# Antibody Fv designs against an archaeal DUF7352 domain-containing protein

Target sequence: MKIFKYELKITDYQSLYLFEGAKILHIAEQDGKLFLWALVNPVAKHSWTVKIRIVGKGDSFNDIEEFPDFLGTAIMRSGSLVFHVFANLETKKQ

Starting Fv, with heavy chain (HC) and light chain (LC) each numbered sequentially: VH: QVQLQESGPGLVKPSQTLSLTCTVSAYSITSLSAWNWIRQHPGKGLEWIGYIDLLGTTYYNPSLKSRVTISRDTSKNQFSLKLSSVTAADTAVYYCARAGGRYVLASWGQGTTLTVSS VL: DIQMTQSPSSLSASVGDRVTITCRASQNLFDELAWYQQKPGKVPKPLIYSASKLASGVPSRFSGSGSGTDFTLTISSLQPEDVATYFCHQDLYNTGTFGAGTKLELK

Backbone model:
Amino acid sequence: MKIFKYELKITDYQSLYLFEGAKILHIAEQDGKLFLWALVNPVAKHSWTVKIRIVGKGDSFNDIEEFPDFLGTAIMRSGSLVFHVFANLETKKQ
Amino acid sequence: QVQLQESGPGLVKPSQTLSLTCTVSAYSITSLSAWNWIRQHPGKGLEWIGYIDLLGTTYYNPSLKSRVTISRDTSKNQFSLKLSSVTAADTAVYYCARAGGRYVLASWGQGTTLTVSS
Amino acid sequence: DIQMTQSPSSLSASVGDRVTITCRASQNLFDELAWYQQKPGKVPKPLIYSASKLASGVPSRFSGSGSGTDFTLTISSLQPEDVATYFCHQDLYNTGTFGAGTKLELK
């Protein structure tokens, strides 16, 4: 098992592609960018699609039932930008 | 619903710098979106030029990167394209577009034709 | 650099025909591929996202399939209003790329 870092796009919707059996660890800013860290097995199948929803402070989040899993809050730009990151971890397999 | 409108000179001479502006209405350019420039050469397909995101980070097509600058003016809700050292090969319809939501490039401007001619 | 190879470059078909358009990527896109429709004189609009999901308002005769490097757009029964140019597009990496397009005409 290894810890990999994944850059997230600064968009409201995106997909992240992880290894099967990965465990999401943390969301944070590093060097002005938004990252997700995960514990992964690099020899497992690289086929787990995770749907990500990013919500800014004060934004409407009417589709919370599609993204039930809170991953964390990133505070950027000395507090002037705050992003809450949600996912749907229940996916599937295929 | 978000609206985008391109504006620019229509005609530019070879070796000059092309400058286009996209004005965005009914939506803030400081939202969680990527603000794109895309062009379409006469009778041909679409070529992605680049985008600028909410953080002000720019991403460019490697084939154009040495000549392209994308910037924004948040007080005017605008983002802009500069393309230096233009030639006739840069003649195209230029679109601005918002990438966001589930469909990625769901919102496009109407396009503006730019001709490079002596 | 990601290359997107779209084929055919053009085709003619009759109303009611099944139409298949393909897109091949030089790198694994997983399911991060979209299809756009551009009718003559109009701006492009989304048809398919995430390789196989229909955008809102798209008729069910349109479908997308594939993953990895090989993707297909299918129109199960061509209608006259489907005359357009179709583009595949990836944005998985920070350098969006379009296929060269497929121009679809009626016979």
């Amino acid at each position: 098992m290894k810890i990999f870092k994944y850059e997230l796009k600064i968009t409201d919707y995106q997909s992240l592609y992880l290894f099967e059996g990965a465990k999401i660890l943390h969301i944070a800013e590093q060097d002005g960018k938004l990252f997700l860290w995960a514990l992964v097995n690099p020899v497992a199948k690289h086929s787990w699609t995770v749907k990500i929803r990013i919500v800014g402070k004060g934004d409407s989040f009417n589709d919370i039932e599609e993204f039930p899993d809170f991953l964390g809050t990133a505070i950027m730009r000395s507090g002037s930008l705050v992003f809450h990151v949600f996912a749907n971890l229940e996916t599937k397999k295929q | 619903q978000v609206q985008l409108q391109e504006s620019g000179p229509g005609l530019v001479k070879p070796s000059q710098t092309l400058s286009l502006t996209c004005t965005v209405s009914a939506y803030s350019i400081t939202s969680l979106s990527a603000w794109n420039w895309i062009r379409q050469h006469p009778g041909k397909g679409l070529e992605w030029i680049g985008y600028i995101d909410l953080l002000g980070t720019t991403y460019y097509n490697p084939s154009l990167k040495s000549r392209v600058t994308i910037s924004r003016d948040t007080s005017k809700n605008q983002f802009s394209l500069k393309l230096s050292s233009v030639t006739a090969a840069d003649t195209a319809v230029y679109y601005c577009a918002r990438a966001g939501g589930r469909y990625v490039l769901a919102s496009w401007g109407q396009g503006t034709t730019l001709t490079v001619s002596s | 650099d990601i290359q997107m190879t779209q084929s055919p470059s053009s085709l003619s078909a009759s109303v009611g025909d099944r139409v298949t358009i393909t897109c091949r990527a030089s790198q694994n896109l997983f399911d991060e591929l979209a299809w756009y429709q551009q009718k003559p004189g109009k701006v492009p609009k989304p048809l398919i996202y995430s390789a196989s999901k229909l955008a809102s308002g798209v008729p069910s005769r349109f479908s997308g399939s594939g993953s990895g490097t090989d993707f297909t757009l299918t129109i199960s029964s061509l209608q006259p209003e489907d005359v357009a140019t179709y583009f595949c597009h990836q944005d998985l990496y920070n350098t969006g790329t379009f296929g060269a397009g497929t121009k679809l005409e009626l016979k």

All structures here were modeled, so every binding effect is a prediction rather than a measurement.

## CDR-H1, CDR-H2 and CDR-L3

The first design combined HC A34L in CDR-H1 with LC D91N in CDR-L3. HC Ala34 had no steady contact, while LC Asp91 made a backbone hydrogen bond to target Lys9. The pair was predicted to be advantageous and became the reference. HC Leu34 reached target Thr11, and LC Asn91 kept the hydrogen bond. Added packing may have helped, but neither edit was tested alone.

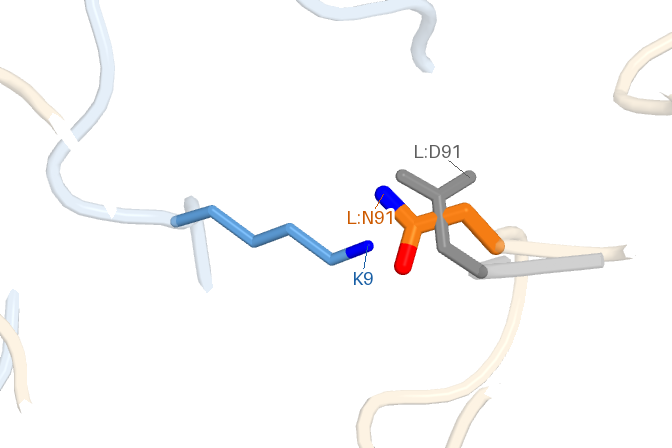
LC D91N beside target Lys9, with the old side chain gray, the new one orange and the target blue. Only one of the repeated predictions is pictured each time, with dashes for its possible hydrogen bonds; the discussion ignores those that don't recur across predictions.

HC L32N and HC L55D came next. HC Leu32 lay against target Ile10, Thr11, Asp12, Ile54, Val55 and Phe83 and shared a backbone hydrogen bond with Asp12. HC Leu55, in CDR-H2, touched target Ile10 and Met76, with a backbone hydrogen bond to Arg77. This design ranked far worse and could not be placed reliably on the target. Polar side chains probably suited this largely hydrophobic surface poorly, though their effects could not be separated.

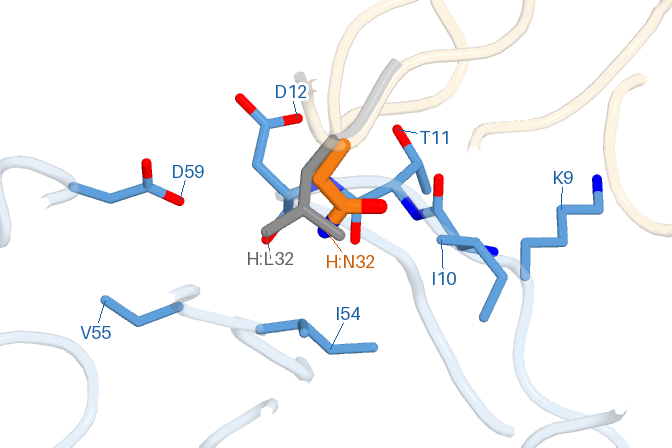
HC L32N overlaid on the reference pose, near target Ile10, Asp12, Ile54 and Val55.

HC L32D changed only the leucine in that patch around target Ile10, Ile54 and Phe83. It was predicted to be severely damaging, and the binding pose was again uncertain. Burying a carboxylate among nonpolar groups, close to target Asp12, was probably costly.

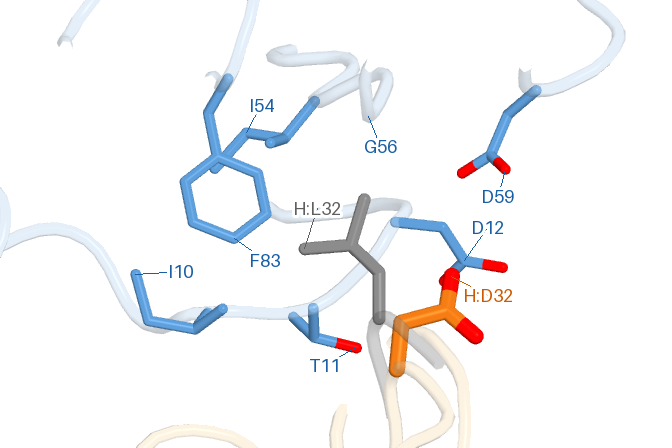
HC L32D with target Ile10, Asp12, Ile54 and Phe83.

HC D53Y replaced a CDR-H2 aspartate that rested against target Ile10. The calculation strongly disfavored it and found no dependable pose. The ring may have been too large for the space, or the aspartate may have supported the loop's shape.

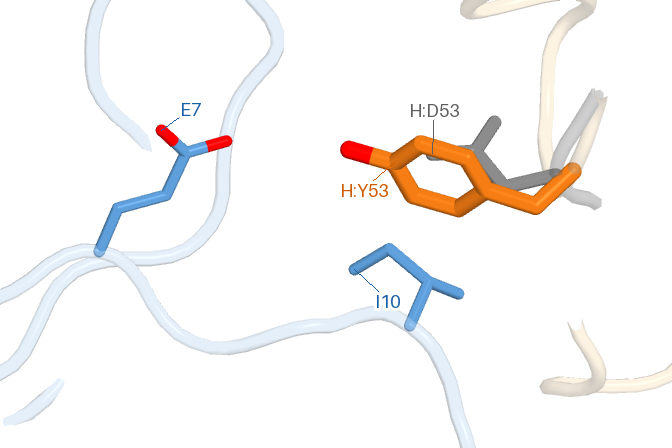
HC D53Y overlaid on the reference pose, near target Glu7 and Ile10.

## CDR-H3 and the surface around target Asp12

HC A99Y enlarged a CDR-H3 residue that only grazed target Thr11. It was predicted to be tolerated, with no clear gain, and was not kept. The tyrosine also made little contact with Thr11. Elsewhere, HC Ser33 gained a backbone hydrogen bond with target Ile10, and HC Tyr103 met target Tyr13 and Gln14, but these additions brought no evident benefit.

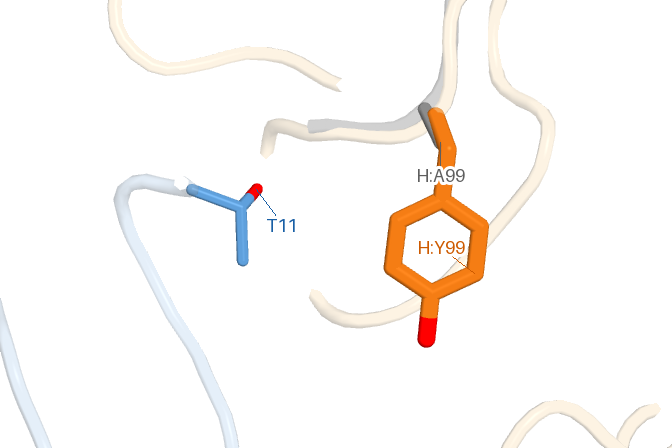
HC A99Y beside target Thr11.

HC G101L was paired with LC N91Y. The original residues made backbone hydrogen bonds to target Asp12 and Lys9, respectively. The design was predicted to bind far worse, and no convincing complex emerged. Either bulky replacement could have displaced a backbone that needed to approach the target closely.

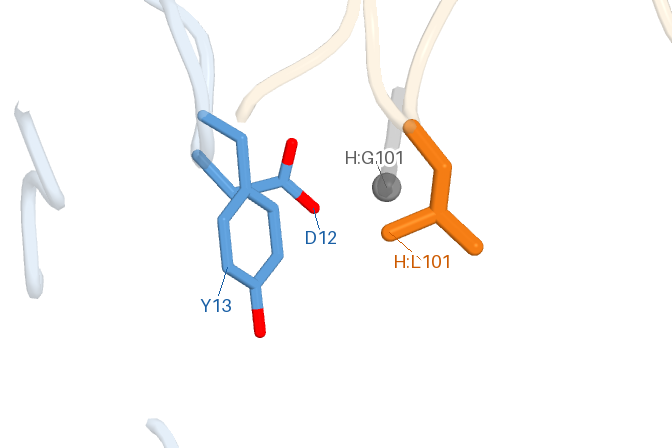
HC G101L near target Asp12 and Tyr13.

HC S33K altered a CDR-H1 serine that brushed target Ile10 and Thr11. It was predicted to strengthen binding and became the reference. The lysine lay along target Asp12 and formed a salt bridge with it, while LC Asn94 gained a hydrogen bond to target Glu7. A long, positive side chain probably helped by reaching an acid that serine could not.

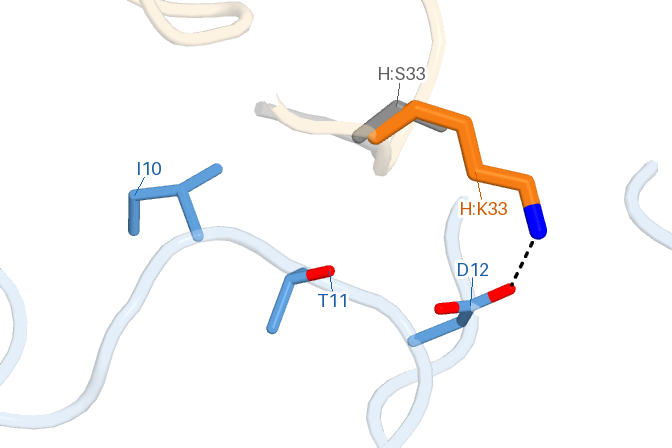
HC S33K with target Ile10, Thr11 and Asp12.

The next design joined HC L34A, reverting the leucine that touched target Thr11, with HC G101S, at the glycine bonded to target Asp12. It ranked far worse. HC Ala34 had no steady contact, and HC Ser101 lost the hydrogen bond and only skimmed target Tyr13. The HC Arg102 salt bridge to target Asp63 and the LC Asn94 bond to target Glu7 also disappeared. Lost packing and a shifted CDR-H3 may both have contributed.

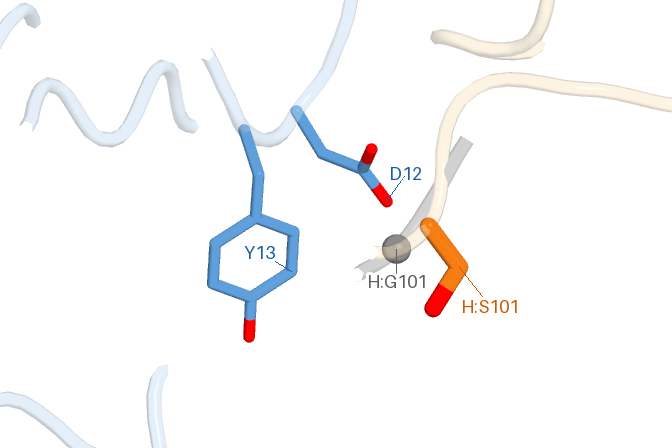
HC G101S near target Asp12 and Tyr13.

## Across the heavy and light chain loops

HC L55S accompanied LC F30H in CDR-L1. In the reference, HC Leu55 contacted target Ile10, Met76 and Phe83 and bonded through the backbone to Arg77, while LC Phe30 sat against target Tyr17 and His46. The pair was predicted to weaken binding. HC Ser55 retained only the hydrogen bond, and LC His30 only the Tyr17 contact. HC Leu54 also left target Ile10, and HC Arg102 lost its salt bridges to target Asp63 and Glu66. Reduced packing at either edited site may have loosened the interface.

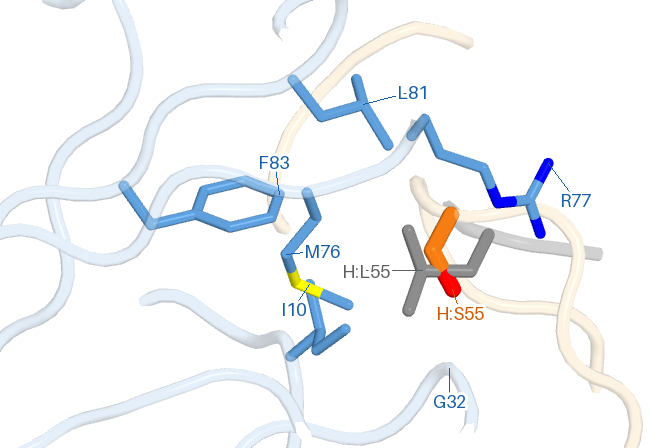
HC L55S with target Ile10, Met76, Arg77 and Phe83.

HC G101V with LC N91Y revisited the backbone hydrogen bonds to target Asp12 and Lys9. This design was strongly disfavored by the calculation. Neither new residue held a steady contact. HC Tyr103 reached target Thr11 and Gln14, but the links from HC Arg102 to target Asp63 and from LC Asn94 to target Glu7 were lost. Both loops apparently shifted, leaving the responsible edit unclear.

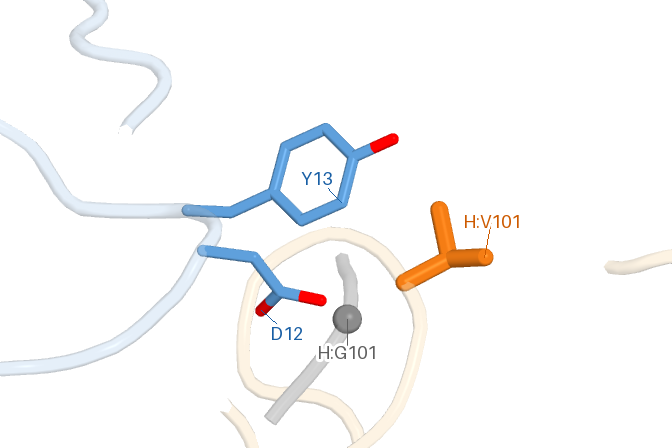
HC G101V near target Asp12 and Tyr13.

HC V104T changed a CDR-H3 valine with no lasting target contact. The design ranked about the same and was not carried forward. Threonine also stayed clear of the target, so this similarly shaped residue probably had little to disturb.

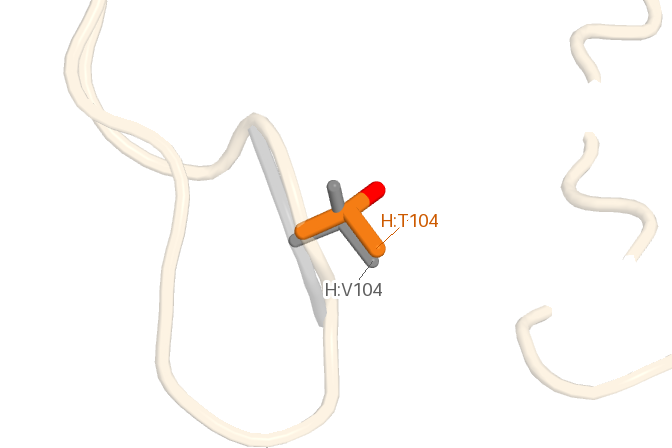
HC V104T, with no target residue close enough to show.

LC G96S added a side chain at a CDR-L3 position that likewise lacked steady contact. It was predicted to bind better and became the reference. The serine did not engage the target, although LC Asp31 gained packing against target Tyr17. The contacts offered no direct explanation, but serine may have steadied the loop.

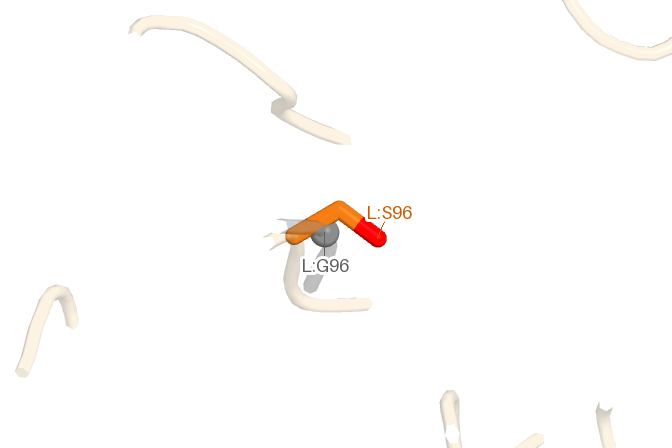
LC G96S, with no target residue near enough to be drawn.

HC L55N was combined with LC S50D in CDR-L2. The leucine covered target Ile10, Met76 and Phe83, whereas the serine lightly touched target Lys51. The pair was predicted to be tolerated without improving on the reference, which stayed unchanged. HC Asn55 hydrogen-bonded to the backbone of target Gly32 and nestled against Met76, Arg77 and Leu81, while LC Asp50 formed a salt bridge with target Lys51. HC Leu32 added a backbone hydrogen bond to target Thr11, and HC Leu34 reached target Lys9. These new interactions may have offset the leucine's lost contacts.

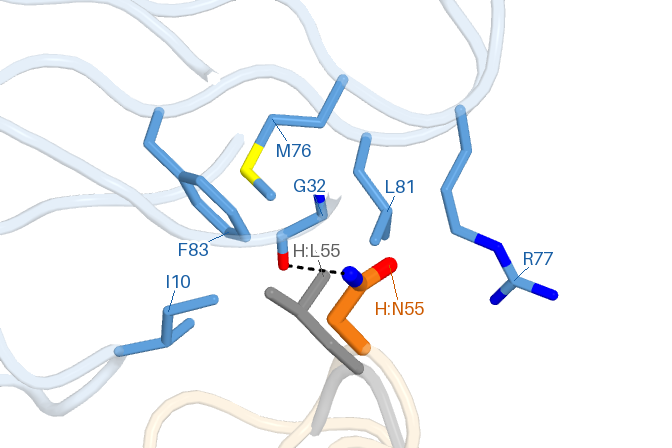
HC L55N with target Gly32, Met76, Arg77 and Leu81.

## The CDR-H3 backbone

HC G101K changed only the glycine whose backbone bonded to target Asp12. It was predicted to be damaging. The lysine leaned on target Tyr13 instead, and HC Arg102 lost its salt bridge to target Asp63, although HC Leu32 gained a backbone hydrogen bond to target Thr11. Even beside an acid, positive charge apparently could not make up for altered loop geometry.

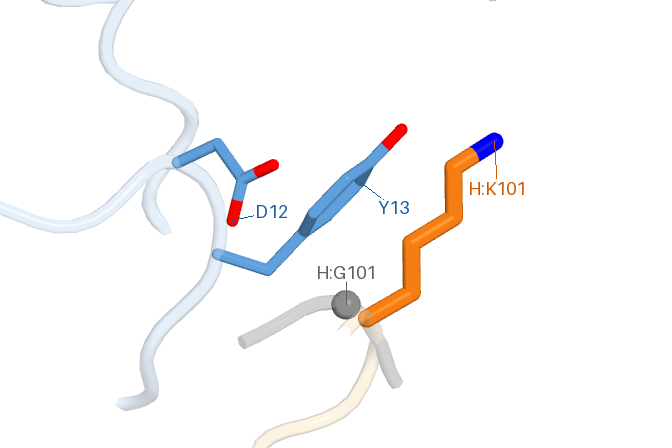
HC G101K near target Asp12 and Tyr13.

HC G101Y put an aromatic ring at the same Asp12-bonded glycine. This design ranked worse than the reference. The tyrosine lost that bond and contacted target Tyr13, while HC Leu32 again bonded to target Thr11. HC Arg102 parted from target Tyr13, Asp63 and Glu66 and approached the like-charged Lys51. Taken together, the variants suggested that glycine allowed a close fit or backbone shape that side chains disrupted.

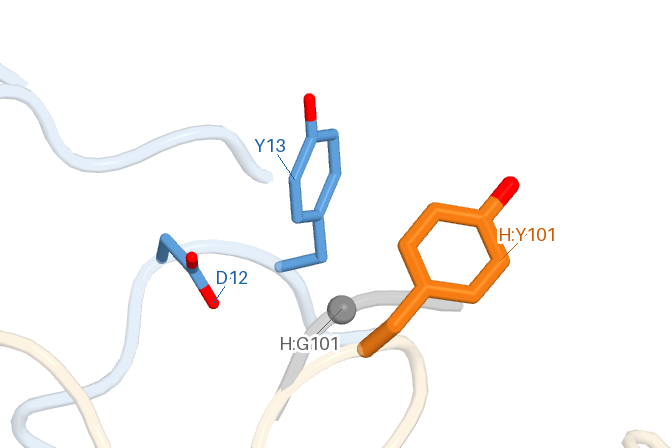
HC G101Y near target Asp12 and Tyr13.

## The assembled interface

The best design was the one obtained with LC G96S, which also carried HC S33K, HC A34L and LC D91N. It ranked far better than the start and had a confidently predicted interface.

Its sequence: VH: QVQLQESGPGLVKPSQTLSLTCTVSAYSITSLKLWNWIRQHPGKGLEWIGYIDLLGTTYYNPSLKSRVTISRDTSKNQFSLKLSSVTAADTAVYYCARAGGRYVLASWGQGTTLTVSS VL: DIQMTQSPSSLSASVGDRVTITCRASQNLFDELAWYQQKPGKVPKPLIYSASKLASGVPSRFSGSGSGTDFTLTISSLQPEDVATYFCHQNLYNTSTFGAGTKLELK

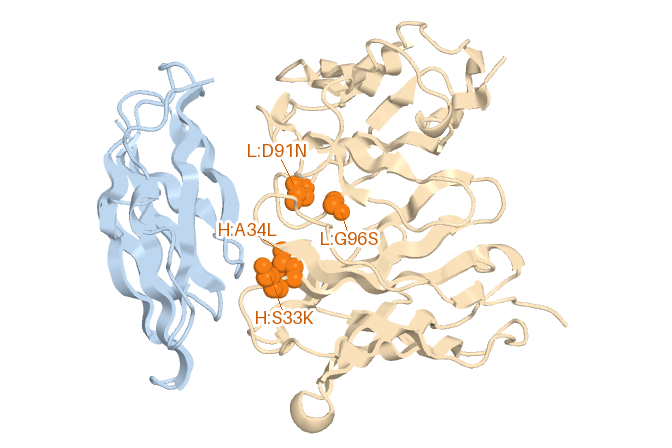
The final complex, with the target pale blue, the binder pale orange and side chains that differ from the start shown as orange spheres.

## What the target wants from a binder

The predictions favored hydrophobic cover for the target surface around Ile10, Ile54, Met76 and Phe83, supplied by HC Leu32, Leu54 and Leu55. Leucine mattered most clearly at HC 32, whereas HC 55 accepted asparagine alongside LC S50D. At target Asp12, they favored lysine at HC 33 and glycine at HC 101. That glycine appeared to position HC Arg102 for target Tyr13, Asp63 and Glu66.

HC Leu34 at target Thr11 and LC Asn91 at target Lys9 were favored as a pair, and LC Ser96 apparently helped indirectly. LC Phe30, Asp31, Glu32 and Leu92 gathered around target Tyr17, though their individual contributions were not tested.

The calculations argued against an acid or, less certainly, asparagine at HC 32, tyrosine at HC 53, and every replacement tried for HC Gly101. LC Tyr91 and the pairing of HC Ser55 with LC His30 also warranted caution, although those edits were never isolated.